The target is an ABM domain-containing protein from Actinomycetes.

Target sequence: MLIFVNLFRVHGNPDDFERTFADTSAFMTKKDGYRRHRLVRVNGDEPRYLNIAEWADEGALRAAVADPLFEPHARALREHASSESLLCEVVQEYQA

Starting nanobody, numbered sequentially rather than by an antibody scheme: QVQLQESGGGLVQAGGSLRLSCAASGITLSDNKMAWYRQTPGKQRERIAIITYSGRKYYVDSVKGRFTISRDDAKNTMYLQMNSLIPEDTAVYYCNLTYGYNIFDRDFWGRGTQVTVSS

A model of the two together, with the target as the first chain:
């Protein structure tokens, strides 16, 4: 299982970013190996967001973002925000 | 090879104006997000202006209304027009290009140009 984390720093309108992200979500939820994700807004005045996503493995994520139909989504997100992408493995997990 | 080259820096009196240029080679500006950063000694480099693929422009509050980012696609050159300069604008100014490839970004930087604003 891959955990994929994006930090987005929005430099435009946060509502436009959220709508654009929703379009990207509609694309990603259809890709093989997609599991789930959350877009969360970081508390505070600055419009920062985290996307926290689960994929079957790194290969599934890389195949999804290599799809040429992803490129318009990536460009649209970059219009509103700069981002940092982190590919993570789970090292500890707890459940209530 | 991607290269970014700034020019137009120098010494200017407070209230004056300068125009910085960033000429790019090995990559097309209009396909990428461009920015101007500045750095004063002992501080972190600050992004002060952004121009996006569609030509949308964003500025930090300290330069809004005084600085204008633009680009000329035919010349593959980005500009920063700096008006109403104050001594606090004294810094090294850097041209930045962010190349996006799917979920990854790669930044390219110019070598910087010194702007000094005297009172």
């Amino acid at each position: 299982m891959l955990i994929f984390v994006n930090l987005f720093r929005v430099h435009g309108n946060p509502d436009d970013f959220e709508r654009t992200f929703a379009d990207t979500s509609a694309f990603m939820t259809k890709k093989d190996g997609y599991r789930r994700h959350r877009l969360v807004r970081v508390n505070g005045d600055e419009p920062r967001y985290l996307n926290i996503a689960e994929w079957a493995d790194e290969g599934a994520l890389r195949a999804a973002v290599a799809d040429p139909l992803f490129e318009p989504h990536a460009r649209a997100l970059r219009e509103h925000a700069s981002s940092e992408s982190l590919l993570c493995e789970v090292v500890q997990e707890y459940q209530a | 090879q991607v290269q970014l080259q700034e020019s137009g820096g120098g010494l200017v009196q407070a209230g004056g104006s300068l125009r910085l240029s960033c000429a790019a080679s090995g990559i097309t500006l209009s396909d990428n997000k461009m920015a101007w950063y500045r750095q004063t000694p002992g501080k972190q480099r600050e992004r002060i202006a952004i121009i996006t693929y569609s030509g949308r422009k964003y500025y930090v509050d300290s330069v809004k209304g005084r600085f204008t980012i633009s680009r000329d696609d035919a010349k593959n050159t980005m500009y920063l027009q700096m008006n109403s300069l104050i001594p606090e604008d004294t810094a090294v100014y850097y041209c930045n290009l962010t190349y996006g490839y799917n979920i990854f970004d790669r930044d390219f930087w110019g070598r910087g140009t010194q702007v000094t604003v005297s009172s």

Nothing here is measured: every structure and every change in binding is a model's prediction.

## Round 1

Problem: Do the nanobody swaps I50L and R56K, both in CDR2, leave predicted binding intact?

Solution: Yes, and they improve it, making this variant the current lead. L50 rests against target H11 as isoleucine did, K56 stays peripheral, and binder K33 gains packing against target R78. These small changes do not reveal which swap helps.

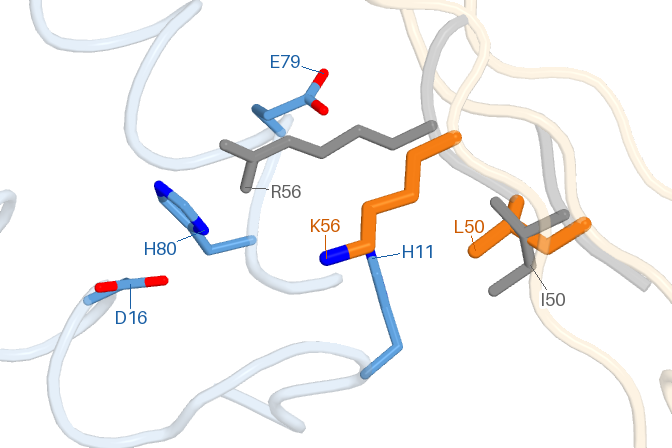
I50L and R56K with target H11, D16, E79 and H80; old side chains are gray, new ones orange and target residues blue. These views use one predicted model apiece and draw its polar contacts as dashes; only those that persist from model to model count as bonds in the text.

## Round 2

Problem: Is modelled binding diminished by L29I in CDR1 with G100L in CDR3?

Solution: No, it is enhanced, and both swaps are kept. Position 29 has no stable contact either way. G100 only grazes target R78, whereas L100 lies against the helical A74, R75 and R78. This added packing plausibly helps, though it is not tested alone. Backbone hydrogen bonds also shift: binder D31 gains one to target R75, and binder I103 replaces N102 and F104 in bonding to target R78.

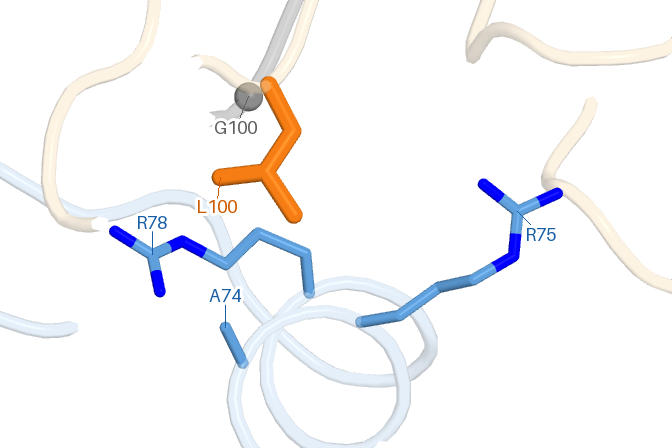
G100L with target A74, R75 and R78.

## Round 3

Problem: Where does D31W, in CDR1, land relative to the current lead?

Solution: Far below it in the predictions. D31 bonds to target R75 through its backbone, while the variant cannot be placed reliably. A short acidic side chain may suit the positive arginine nearby, but the backbone contact alone does not explain the loss.

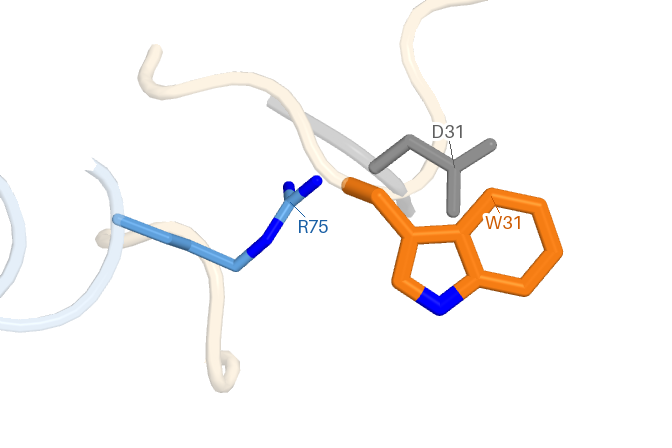
D31W with target R75.

## Round 4

Problem: Up, down, or flat: predicted binding after D31E with Y58A in CDR2?

Solution: Sharply down. No dependable bound structure emerges. Glutamate keeps the charge but lengthens the side chain, and alanine removes the ring that covers target loop residues H11 and G12. Either could be responsible.

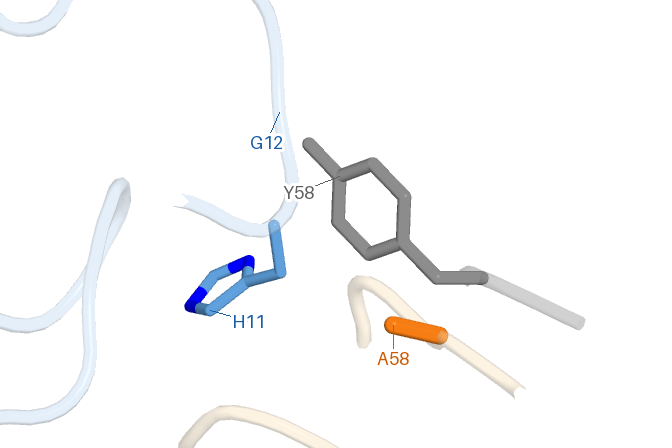
Y58A with target H11 and G12.

## Round 5

Problem: Do K33T in CDR1 and S54R in CDR2 leave computed binding intact?

Solution: No, they impair it severely. K33 hydrogen-bonds to the backbone of target R78 and A81; T33, probably too short, makes no lasting contact. R54 keeps the backbone bond to target E79 but trades serine's side-chain bond for packing, forming no salt bridge despite the opposite charges.

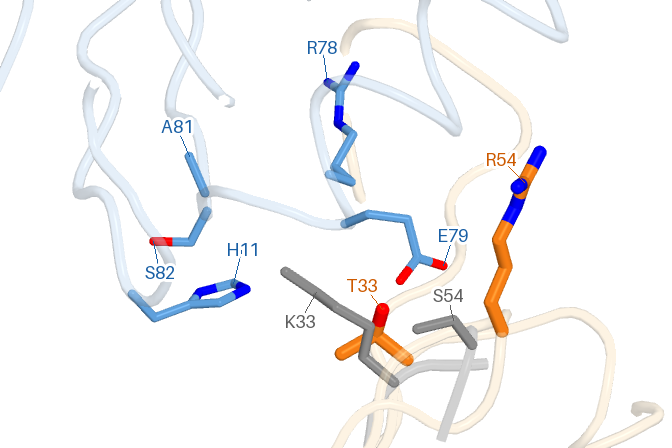
K33T and S54R with target R78, E79 and A81.

## Round 6

Problem: Is predicted binding diminished by Y58L with D105H in CDR3?

Solution: Yes, greatly. The variant's placement is uncertain, so only the old contacts offer clues. Histidine lacks the negative charge behind D105's salt bridge to target R78, and leucine lacks the flat ring that meets target H11 and G12.

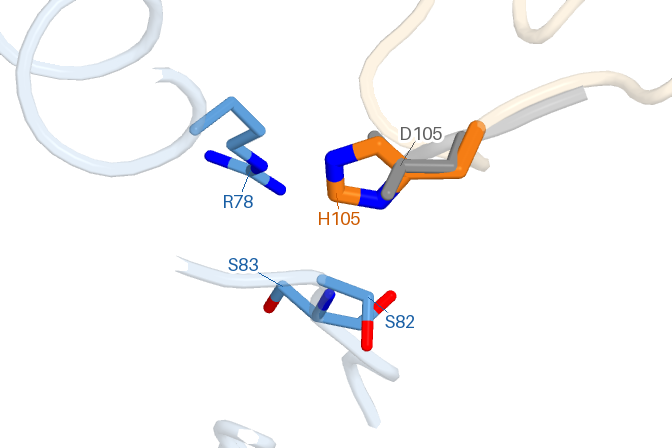
D105H, overlaid on the earlier design's pose, with target R78, S82 and S83.

## Round 7

Problem: Where does D31N with I103L, in CDR3, land against the current lead?

Solution: Far below it, as modelled. Both positions keep their backbone bonds. L103 still touches target F4 and V65 but exchanges F70 for L61, and binder K33 and Y53 each lose some packing. The altered branching at 103 or the missing charge at 31 may matter.

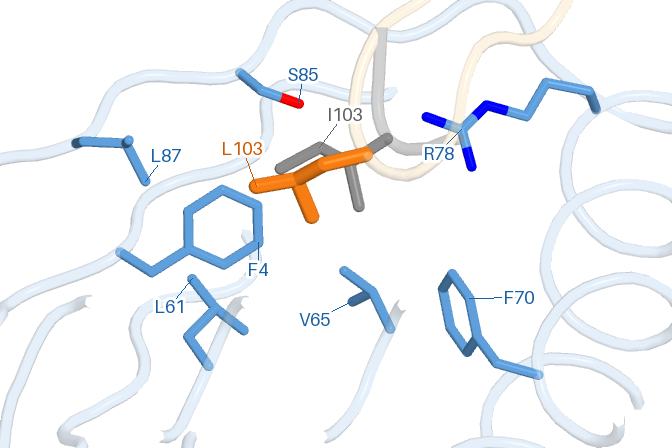
I103L with target F4, L61, V65 and F70.

## Round 8

Problem: Up, down, or flat: expected binding after Y53K in CDR2 with I103F?

Solution: Far down, with no trustworthy docked arrangement. Lysine replaces a ring lying along target R75, R78 and E79, and might be repelled by the arginines. Phenylalanine may be too bulky for isoleucine's place among target F4, V65 and F70.

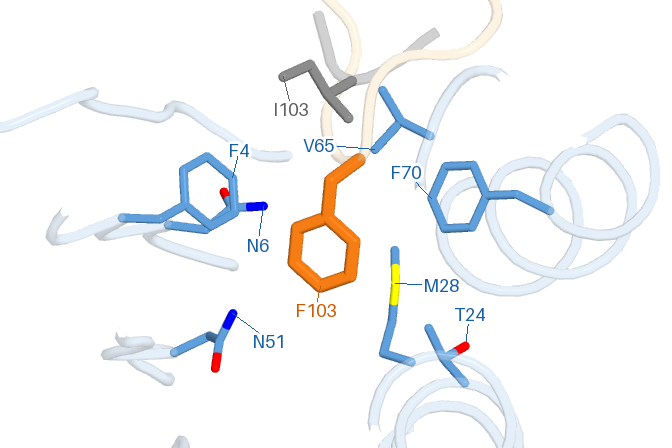
I103F with target residues including F4, V65 and F70.

## Round 9

Problem: Do D31E and K56F leave predicted binding intact?

Solution: No, they weaken it greatly. E31 loses the backbone bond to target R75, while F56, like lysine, only brushes target E79. Suspicion falls on D31E, shared with round 4, although neither round isolates it.

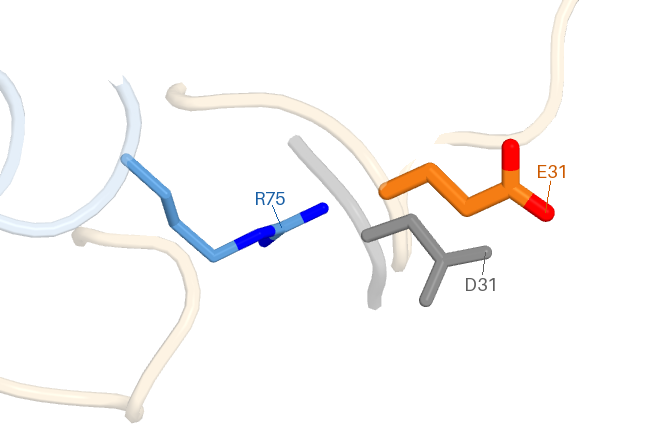
D31E with target R75.

## Round 10

Problem: Is modelled binding diminished in the CDR3 variant N102R?

Solution: No, it is enhanced, and this variant becomes the current lead. N102 touches target V65 and F70 and hydrogen-bonds to the V65 backbone. R102 gives up that bond and lies against V65 and A66. Its longer chain may fit this helical surface better, but the contacts do not clearly explain the gain.

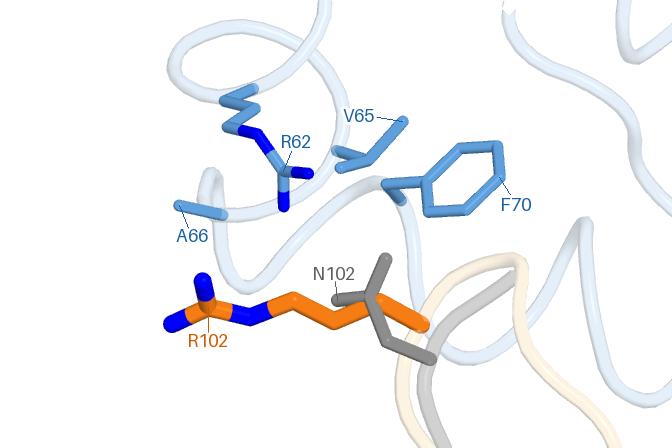
N102R with target R62, V65, A66 and F70.

## Round 11

Problem: Where does F104L, in CDR3, land relative to the current lead?

Solution: Below it in predicted binding. F104 leans on L87 in a target strand, whereas L104 holds no consistent contact. Both are hydrophobic, so the ring's reach or shape probably matters.

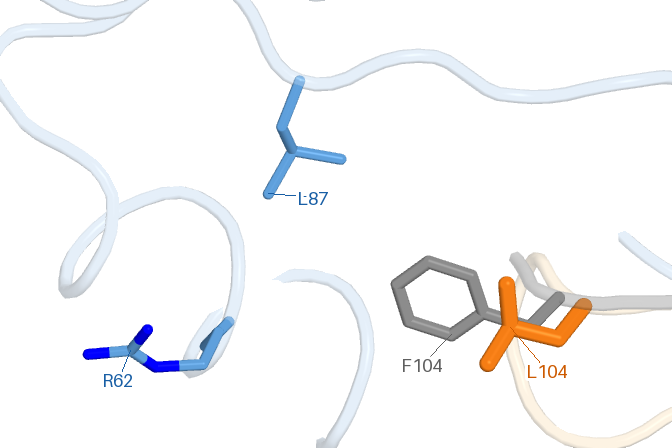
F104L with target R62 and L87.

## Round 12

Problem: Up, down, or flat: computed binding after D31S and R102V?

Solution: Steeply down, and the model settles on no convincing complex. Serine removes the negative charge near target R75, and short, branched valine may not span target V65 and A66 as arginine does. Their effects cannot be separated.

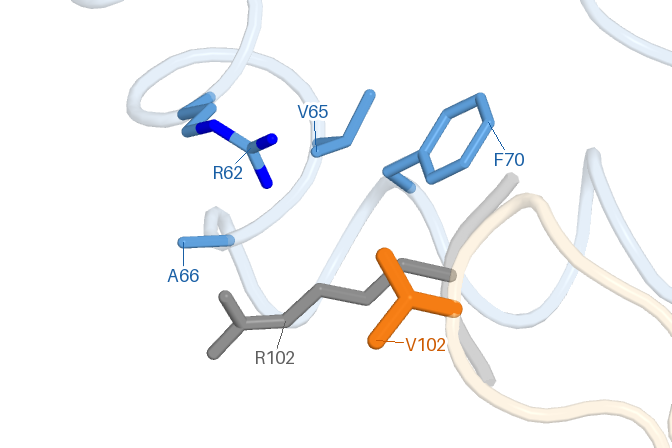
R102V with target R62, V65, A66 and F70.

## Round 13

Problem: Do Y53N and S54Y leave modelled binding intact?

Solution: No, they impair it badly, leaving the new contacts uncertain. Y53N removes the ring covering target R75, R78 and E79, while S54Y puts a bulky group where a small one hydrogen-bonds to E79. A tyrosine one position along apparently cannot compensate.

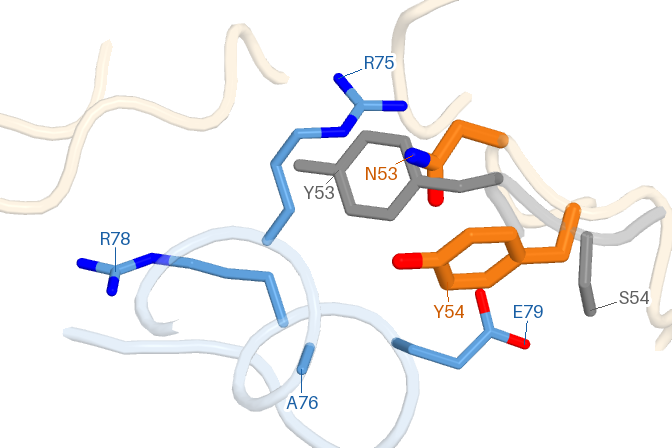
Y53N and S54Y, overlaid on the earlier design's pose, with target R75, A76, R78 and E79.

## Round 14

Problem: Is predicted binding diminished by L100Y with I103T?

Solution: Yes, heavily. Y100 keeps target R78 but loses A74 and R75. T103 retains isoleucine's contacts, yet brings a hydroxyl into a hydrophobic patch, which may be costly. Binder D31 also loses its bond to target R75, and binder F104 its contact with target L87.

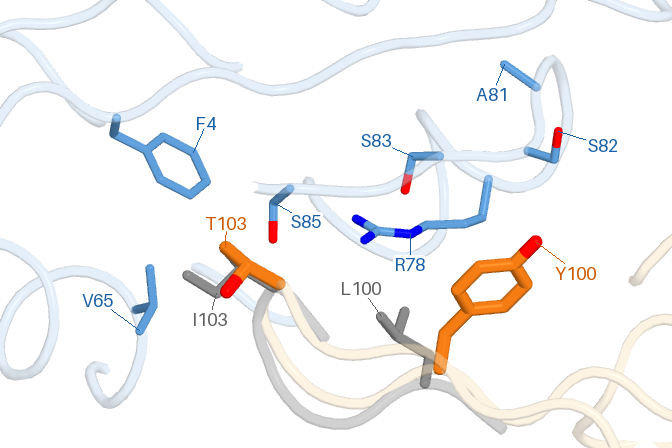
L100Y and I103T with target residues including F4, V65, R78 and S85.

## Round 15

Problem: Where does K33Q with Y58M land against the current lead?

Solution: Below it, by prediction. Q33 bonds to the backbone of target R78 but no longer A81, and M58 touches target H11 but not G12. Each seems only a partial substitute, and a new hydrogen bond from binder R47 to target H11 does not make up the difference.

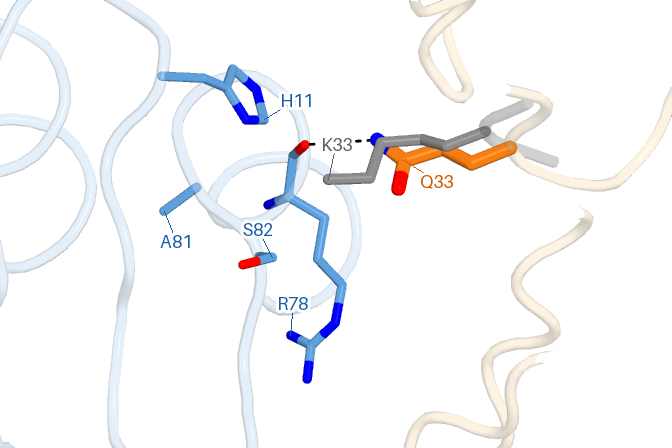
K33Q with target H11, R78, A81 and S82.

## Round 16

Problem: Up, down, or flat: expected binding after F104R and D105N?

Solution: Far down. R104 loses the packing against target L87, and neutral N105 hydrogen-bonds to target S83 instead of pairing with R78. Those bonds seem a poor exchange for a hydrophobic contact and a salt bridge.

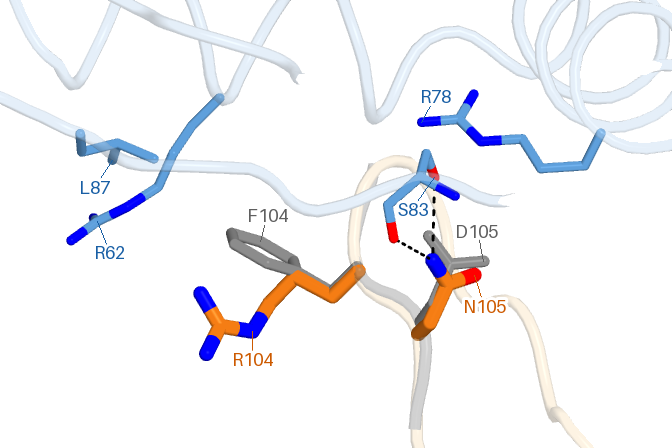
F104R and D105N with target R62, R78, S83 and L87.

## What the target wants

The best design carries L29I, I50L, R56K, G100L and N102R, and is predicted to bind far better than the start, with a confidently modelled interface.

Final sequence: QVQLQESGGGLVQAGGSLRLSCAASGITISDNKMAWYRQTPGKQRERIALITYSGKKYYVDSVKGRFTISRDDAKNTMYLQMNSLIPEDTAVYYCNLTYLYRIFDRDFWGRGTQVTVSS

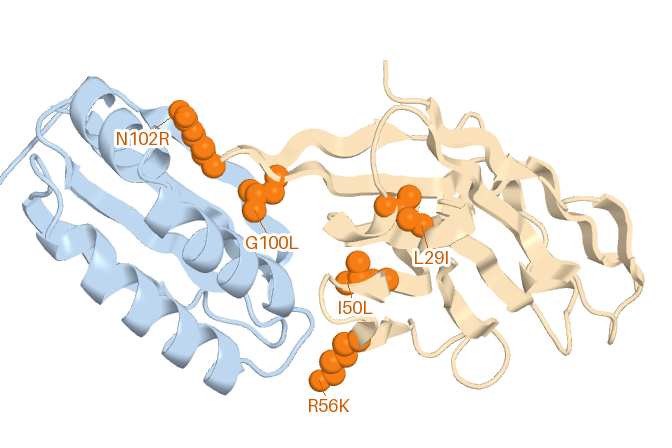
The final complex, with the target pale blue, the binder pale orange and side chains that differ from the start as orange spheres.

The predictions favor a binder that surrounds target R78 and its helix. On the binder, that means leucine at 100 and tyrosine at 53 for packing, aspartate at 105 for the salt bridge, and a long lysine at 33 to reach the target backbone. Small hydroxyl-bearing T52 and S54 hydrogen-bond to target E79, and aspartate is favored at 31, beside target R75.

Elsewhere, they favor binder I103 against target F4, V65 and F70, an aromatic F104 against target L87, and a long R102 along target V65 and A66. Binder L50 and Y58 cover the target's H11 loop.

The clearest swaps to avoid are D31W and F104L, each unfavorable alone. Paired swaps give less certain warnings against other replacements at 31, shortening K33, removing the rings at 53 or 58, enlarging S54, reshaping I103 and neutralizing D105.